Nanobody binding to immunity protein 51

The target is immunity protein 51 of a polymorphic toxin system.

Target sequence: MTADRETFDPLVLIEYDHRPGSYGLLLTDDRMVEVDEAFEAAGQQNGGYGWEAVARSAVRTRAPHLEGRFRYDPEAGMFVAYGDDGAALRELGALLAEAFRDRAALRGLLDAADPDWFD

Starting nanobody: EVQLLESGGGEVQPGGSLRLSCAASGFTLSSDIMSWYRQAPGKQREWVSTIYFGGSTDYAESVKGRFTISRDNAKNTLYLQMSSLRAEDTAVYYCARANLNNLITIERVKPDVWGQGTLVTVKP

The predicted pose of the binder on its target:
């Protein structure tokens, strides 16, 4: 049991049994709806692909040292980042949790994102 | 009731092909991690392939380039296309689901539902 639920909430970090040492950082649509207004105001779709764009924006603007240390595999109802670098995924988790809690920060990341990331 | 039902197994010559199917009921297949495993006589069950939520795939080295995992979300069915089959591929093949509900951080996610299996025999 860890206390980092407060650090990452609403995101969850898991390890895959079929590939020990591989992790997934997840955000589900039942939590995404809590920030619909920020996406709507930015003219962007809230969902797994939208949160990939937020993640890419956060990495580019706040944490360029994370570039290339994980990959994305979202779907409409779930954001996923995965890889074998658990420390990098924890840092990403903290960045996205911060954006989740701070609407102005989230809007800034959305505005800074490449429009092509929302396709 | 959550169930997985494999089909498509049988006997095949070396170098042949088979397509396995896994019909899922009681849940939406695309909402979970879906995998194929296999167990040869006298061996431990081994992982073969996984398809993730966004459609990304992963394979054990022993089958990479020869097997393809896929899914048809409209039919709620998982597939394993096997080609260039060899004697060492003889095994009972199992479809497996790993559910992601009620996860906590740093939990190892493993299959919670298994099918009954379908036998593939590659002739010597």
């Amino acid at each position: 049991m860890t206390a980092d639920r407060e650090t990452f909430d609403p995101l969850v970090l898991i390890e895959y049994d079929h590939r020990p040492g591989s992790y997934g950082l997840l955000l589900t649509d039942d939590r995404m709806v809590e920030v619909d207004e920020a996406f709507e105001a930015a003219g962007q779709q809230n969902g797994g692909y939208g949160w990939e764009a937020v993640a890419r924006s956060a990495v580019r603007t706040r944490a360029p040292h994370l570039e290339g240390r994980f990959r994305y595999d979202p779907e409409a109802g779930m954001f996923v980042a995965y890889g074998d670098d658990g420390a990098a995924l924890r840092e990403l988790g903290a960045l996205l949790a911060e954006a989740f809690r701070d609407r102005a920060a989230l809007r800034g990341l959305l505005d800074a994102a490449d429009p092509d990331w929302f396709d | 009731e959550v169930q997985l039902l494999e089909s498509g197994g049988g006997e095949v010559q070396p170098g042949g092909s088979l397509r396995l199917s896994c019909a899922a009921s009681g849940f939406t297949l695309s909402s979970d991690i879906m995998s194929w495993y296999r167990q040869a006589p006298g061996k431990q069950r081994e992982w073969v392939s996984t398809i993730y939520f966004g459609g990304s795939t992963d394979y054990a080295e022993s089958v990479k380039g020869r097997f393809t995992i896929s899914r048809d979300n409209a039919k709620n069915t998982l597939y394993l296309q096997m080609s260039s089959l060899r004697a060492e591929d003889t095994a009972v093949y199992y479809c497996a689901r790993a559910n992601l509900n009620n996860l906590i951080t740093i939990e190892r996610v493993k299959p919670d539902v298994w099918g009954q299996g379908t036998l593939v025999t590659v002739k010597p």

Numbering is sequential along each chain and follows no antibody scheme. All structures and binding outcomes here are computed predictions, not measurements.

The site on the target comprises a strand from Val12 to Tyr16, the following loop with Asp17, His18 and Arg19, and a neighbouring surface that includes Asp73, Met78 and Val80. The nanobody's CDR3 pairs with the strand through backbone hydrogen bonds, while CDR2 reaches both the loop and the neighbouring surface. Each candidate is made from the working design, the best so far, which is initially the starting nanobody.

1. If the binder undergoes D58Y, its complex with the target is predicted to form far less readily. Asp58 in CDR2 makes a salt bridge with target Arg19. Tyrosine removes the charge and adds a large ring, and either could be responsible. The candidate has no reliable binding pose and is set aside.

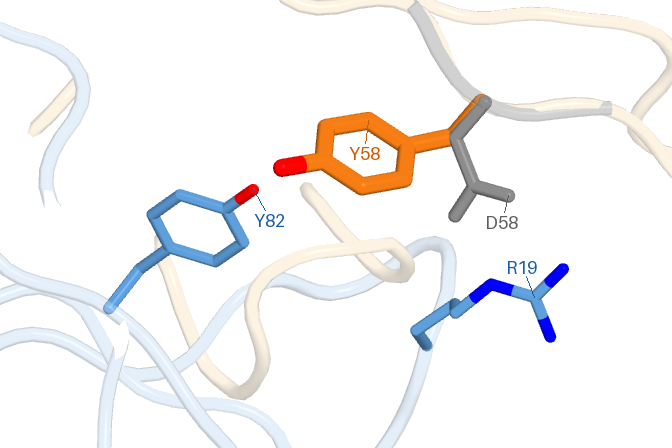
D58Y laid onto the earlier pose near target Arg19 and Tyr82, with the old side chain gray, the new one orange and target residues blue. Throughout, dashed lines are the polar contacts of just the one model drawn; some don't hold up in repeat predictions, and the text doesn't count them.

2. Should the binder carry S56G+T105D+I106W, its predicted affinity holds steady. Gly56 in CDR2 still hydrogen bonds to target Asp73, now through its backbone. In CDR3, Asp105 keeps threonine's bond to the backbone of target Leu13 but loses the packing against target Phe8 and Leu13. Binder Trp106 preserves the backbone pairing while its packing shifts from target Leu13 to Arg90. The surviving hydrogen bonds may explain the tolerance, and the working design is unchanged.

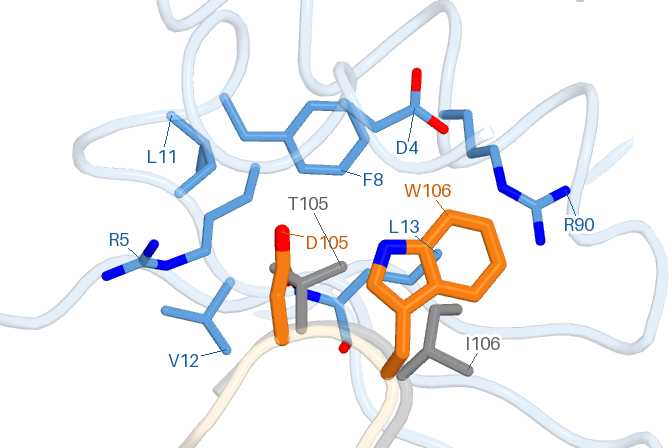
T105D and I106W, with target residues including Phe8, Leu13 and Arg90.

3. Swap in G54V and the nanobody ends up a far weaker binder in the prediction. Gly54 in CDR2 only grazes the target's Asp73, Pro74 and Glu75. A branched valine may crowd this loop or strain the CDR2 turn, though no dependable pose emerges to show which. Glycine stays.

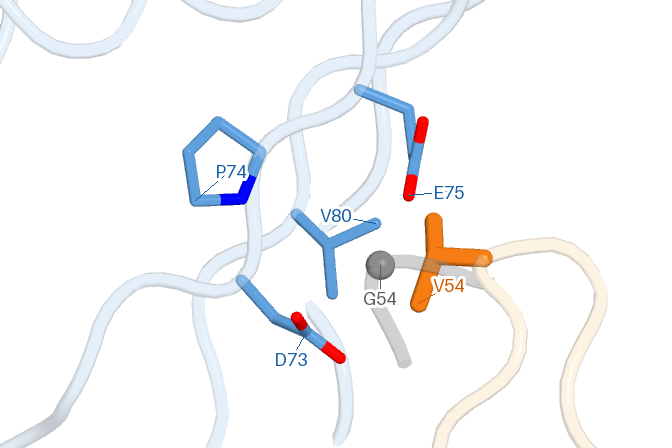
G54V beside target Asp73, Pro74, Glu75 and Val80.

4. If the binder undergoes T105D+R108T, the modelled complex forms about as readily. Binder Asp105 now merely brushes target Val12, giving up threonine's contacts with target Phe8 and Leu13. Binder Thr108 still rests against target Asp17 but lacks arginine's salt bridges to it and to Glu15. The binder also loses Leu103's packing against target Ile14 and Ile106's backbone bond to target Leu13. The contacts do not explain why these losses cost so little, and neither substitution is kept.

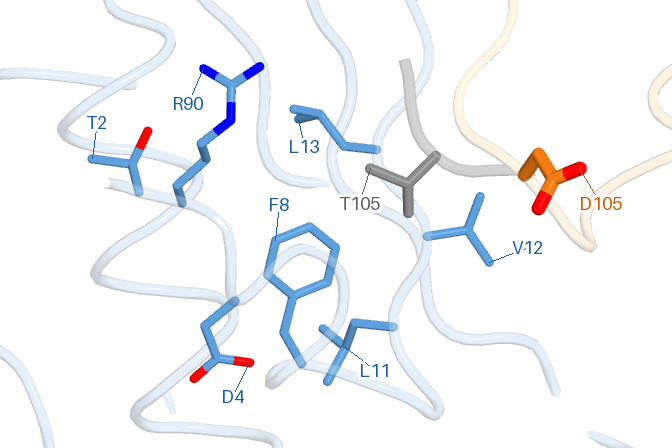
T105D, with target residues including Phe8, Val12 and Leu13.

5. Should the binder carry T50N, its computed affinity falls sharply. Thr50 in CDR2 lies against target His18. Asparagine is more polar and lacks threonine's methyl group, so it probably suits this close contact poorly. The candidate cannot be placed on the target with confidence, and threonine remains.

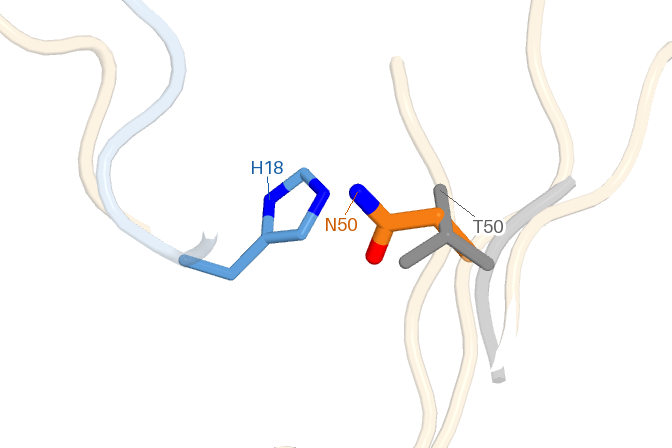
T50N next to target His18.

6. Swap in T50Q+I104E+K110R and predicted binding ends up far weaker. In the working design, binder Thr50 meets target His18, Ile104 in CDR3 skims the target's strand, and Lys110 in CDR3 leans on target Asp17. No trustworthy pose results, and the candidate is dropped. A second amide at position 50 is a natural suspect after T50N, but the three effects cannot be separated.

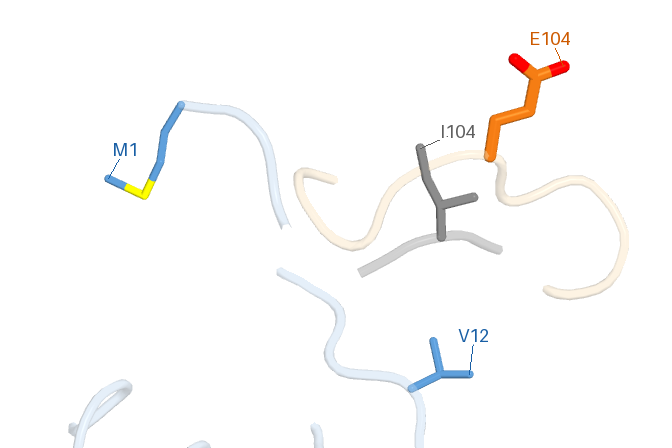
I104E near target Met1 and Val12.

7. If the binder undergoes S56R, the complex is expected to form more readily. The serine's hydrogen bond to target Asp73 becomes a salt bridge, and the longer side chain also packs against target Tyr82. Arginine seems to suit this spot by offering both charge and reach. S56R enters the working design.

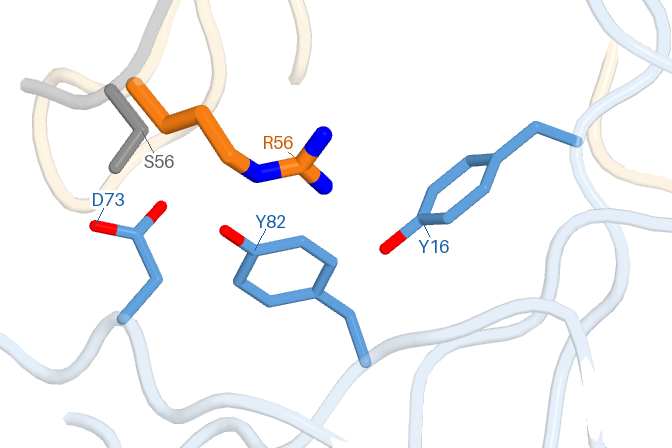
S56R with target Tyr16, Asp73 and Tyr82.

8. Should the binder carry A98F+N101R, its predicted affinity rises. Neither CDR3 position previously held a steady contact. Phe98 now lies against target His18, while Arg101 forms a salt bridge with target Asp29 and packs against target Thr28 and Met78. Elsewhere in the binder, Gly54 gains a backbone bond to target Asp73 and Leu100 reaches target Leu26, although Tyr52 stops packing against target His18 and Lys64 approaches the like charge of target Arg19. The broader interface plausibly outweighs these costs, and both substitutions are carried forward.

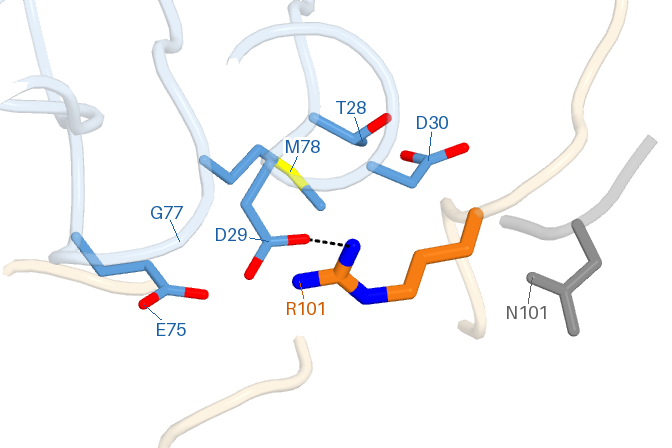
N101R, with target residues including Thr28, Asp29 and Met78.

9. Swap in D32N+G54R+E107T and the nanobody is modelled as a stronger binder. Position 32 in CDR1 has no lasting contact before or after. Binder Arg54 keeps the backbone bond to target Asp73, packs against it and Pro74, and adds a salt bridge to target Glu52. Size alone therefore seems not to explain the valine result; branching near the backbone or the different background may matter. Thr107 in CDR3 retains the backbone pairing with target Glu15 and adds one with Leu13. Binder Arg101 also bonds to the backbone of target Gly77, and binder Lys64 no longer sits close to target Arg19. All three substitutions shift the charge in a positive direction, which may suit this acidic site, and they are adopted together.

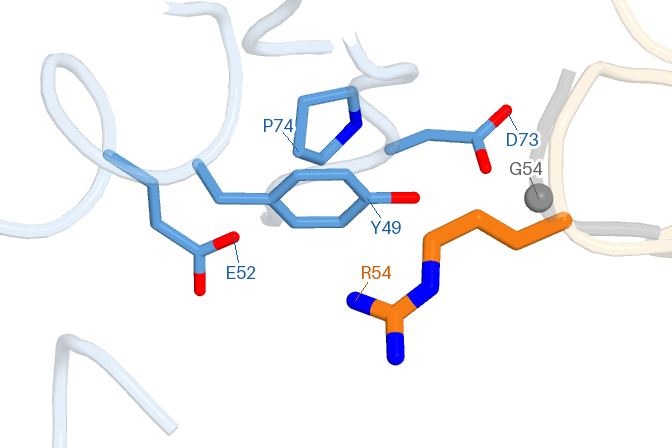
G54R with target Tyr49, Glu52, Asp73 and Pro74.

10. If the binder undergoes F98A+R108T, the complex is predicted to form about as readily. Ala98 loses the ring's packing against target Tyr16 and His18, and Thr108 again gives up both salt bridges. Binder Ile33 and Val109 also leave target Tyr16. New contacts from binder Phe53, Leu103 and Thr105, to target Asp73, Ile14 and Leu13 respectively, may compensate. This hints that Arg101 mattered more than Phe98 in candidate 8, without isolating it. The working design stands.

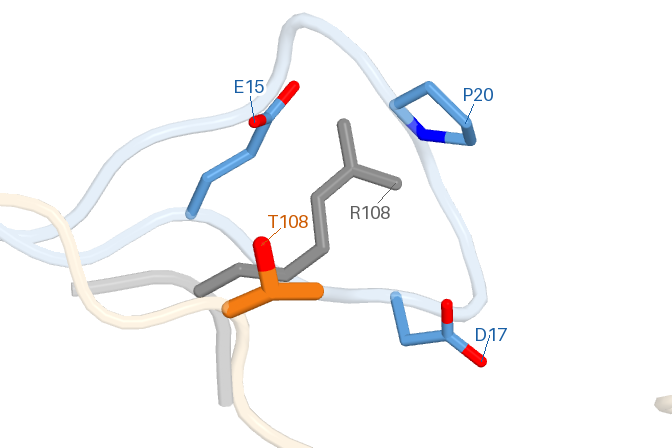
R108T beside target Glu15, Asp17 and Pro20.

11. Should the binder carry F98L+L103I, its computed affinity stays about level. Leu98 keeps the contact with target Tyr16 but not His18, and binder Val109 loses its packing against that tyrosine. Position 103 in CDR3 is peripheral with either side chain, only grazing target residues such as Ile14. Neither position appears to demand an exact shape, and the pair is not adopted.

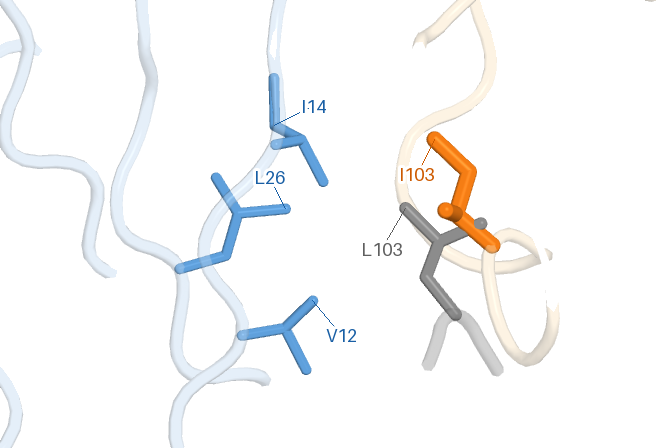
L103I near target Val12, Ile14 and Leu26.

12. Swap in N102K+T107V and the nanobody is expected to bind more weakly. Asn102 in CDR3 lightly touches target Asp30, yet lysine finds no steady partner, so positive charge alone seems insufficient. Binder Val107 keeps the backbone pairing with target Glu15 but loses that with Leu13, and binder Arg101 comes away from target Thr28. Either substitution could be responsible, and both are discarded.

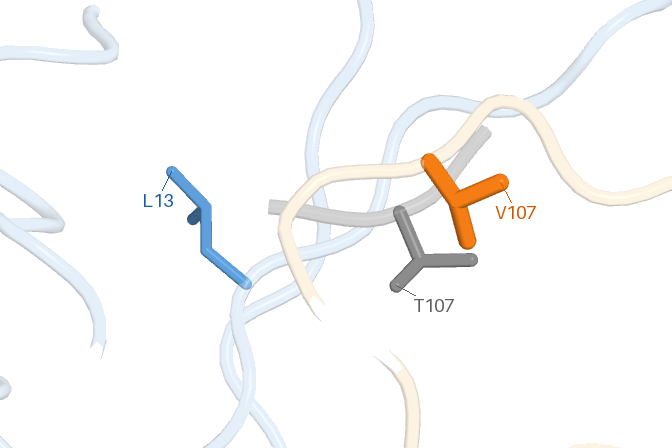
T107V next to target Leu13.

13. If the binder undergoes L100Y, the modelled complex forms far less readily. Tyrosine meets the same target residues as leucine, Leu26 and Met78, but other contacts suffer. Binder Arg101 loses its hold on target Gly77 and Met78, and binder Arg54 its backbone bond to target Asp73. The larger ring probably displaces the surrounding loops, and leucine is retained.

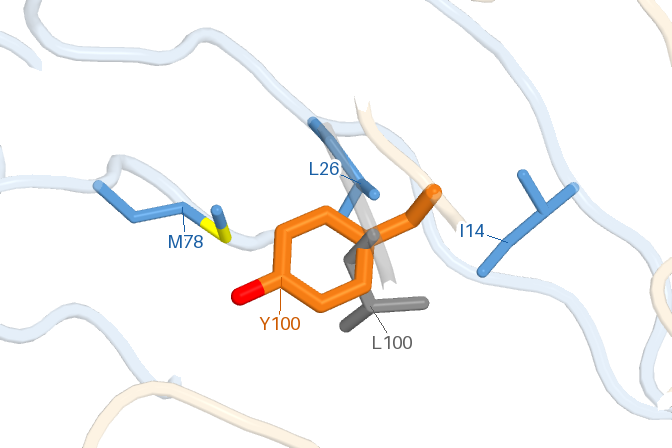
L100Y with target Ile14, Leu26 and Met78.

14. Should the binder carry D58E, its predicted affinity is essentially unchanged. Glutamate preserves the salt bridge to target Arg19 despite its extra methylene. Set beside D58Y, this suggests that the charge matters more than the precise length. The working design keeps aspartate.

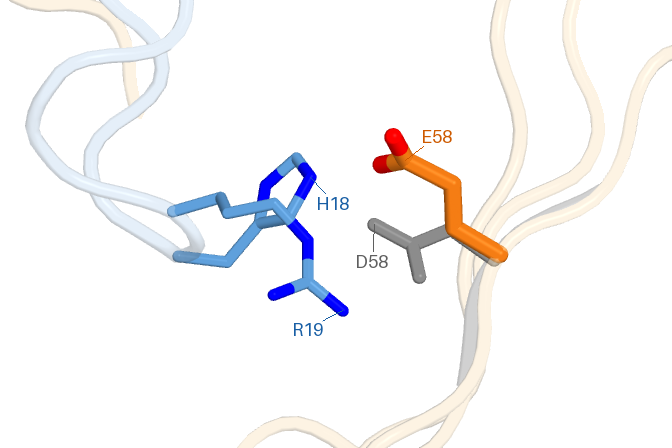
D58E beside target His18 and Arg19.

15. Swap in L100N+R108H and computed binding ends up far weaker. Asn100 still touches target Leu26 and Met78, but puts a polar amide on a hydrophobic patch. His108 rests against target Glu15 without either salt bridge, and binder Val109 loses contact with target Tyr16. Since candidates with Thr108 were tolerated, position 100 is the likelier cause, though histidine may contribute. Neither is kept.

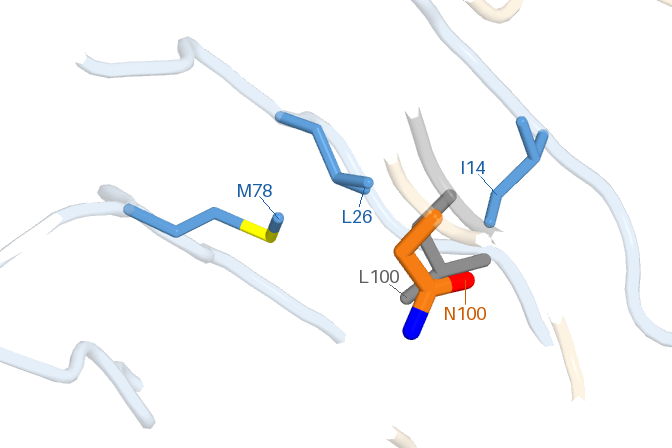
L100N with target Ile14, Leu26 and Met78.

The best design is candidate 9, which carries D32N+G54R+S56R+A98F+N101R+E107T and is predicted to bind far better than the starting nanobody, with a confidently modelled interface.

Final sequence: EVQLLESGGGEVQPGGSLRLSCAASGFTLSSNIMSWYRQAPGKQREWVSTIYFRGRTDYAESVKGRFTISRDNAKNTLYLQMSSLRAEDTAVYYCARFNLRNLITITRVKPDVWGQGTLVTVKP

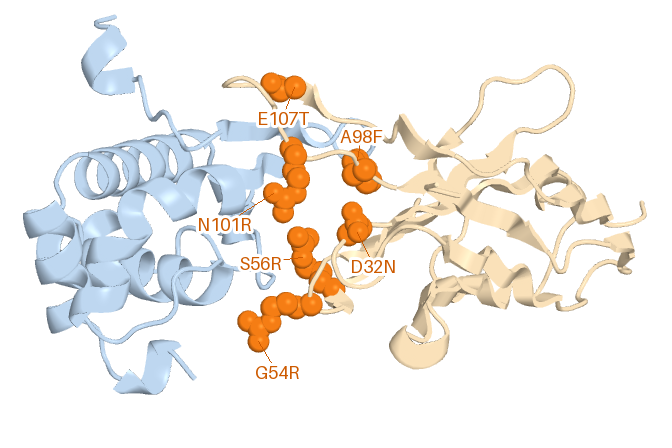
The whole final complex, with the target pale blue, the binder pale orange and side chains that differ from the start as orange spheres.

The predictions favor a binder that places charges where they have partners: arginines at 54, 56 and 101 facing target Glu52, Asp73 and Asp29, and an acidic residue at 58 facing target Arg19. Of those arginines, only Arg56 was tested alone. They also favor CDR3 backbone pairing with the target's strand through Thr107 and Val109, a compact threonine at 50 against target His18, and a medium-sized hydrophobic residue at 100 on target Leu26 and Met78. Binder Trp47, Tyr52 and Phe53 supply aromatic contacts but were never varied, while positions 98, 103, 105, 106 and 108 tolerate some change in combination. The predictions argue against tyrosine at 58, valine at 54, amides at 50, bulky or polar residues at 100, and Lys102 together with Val107.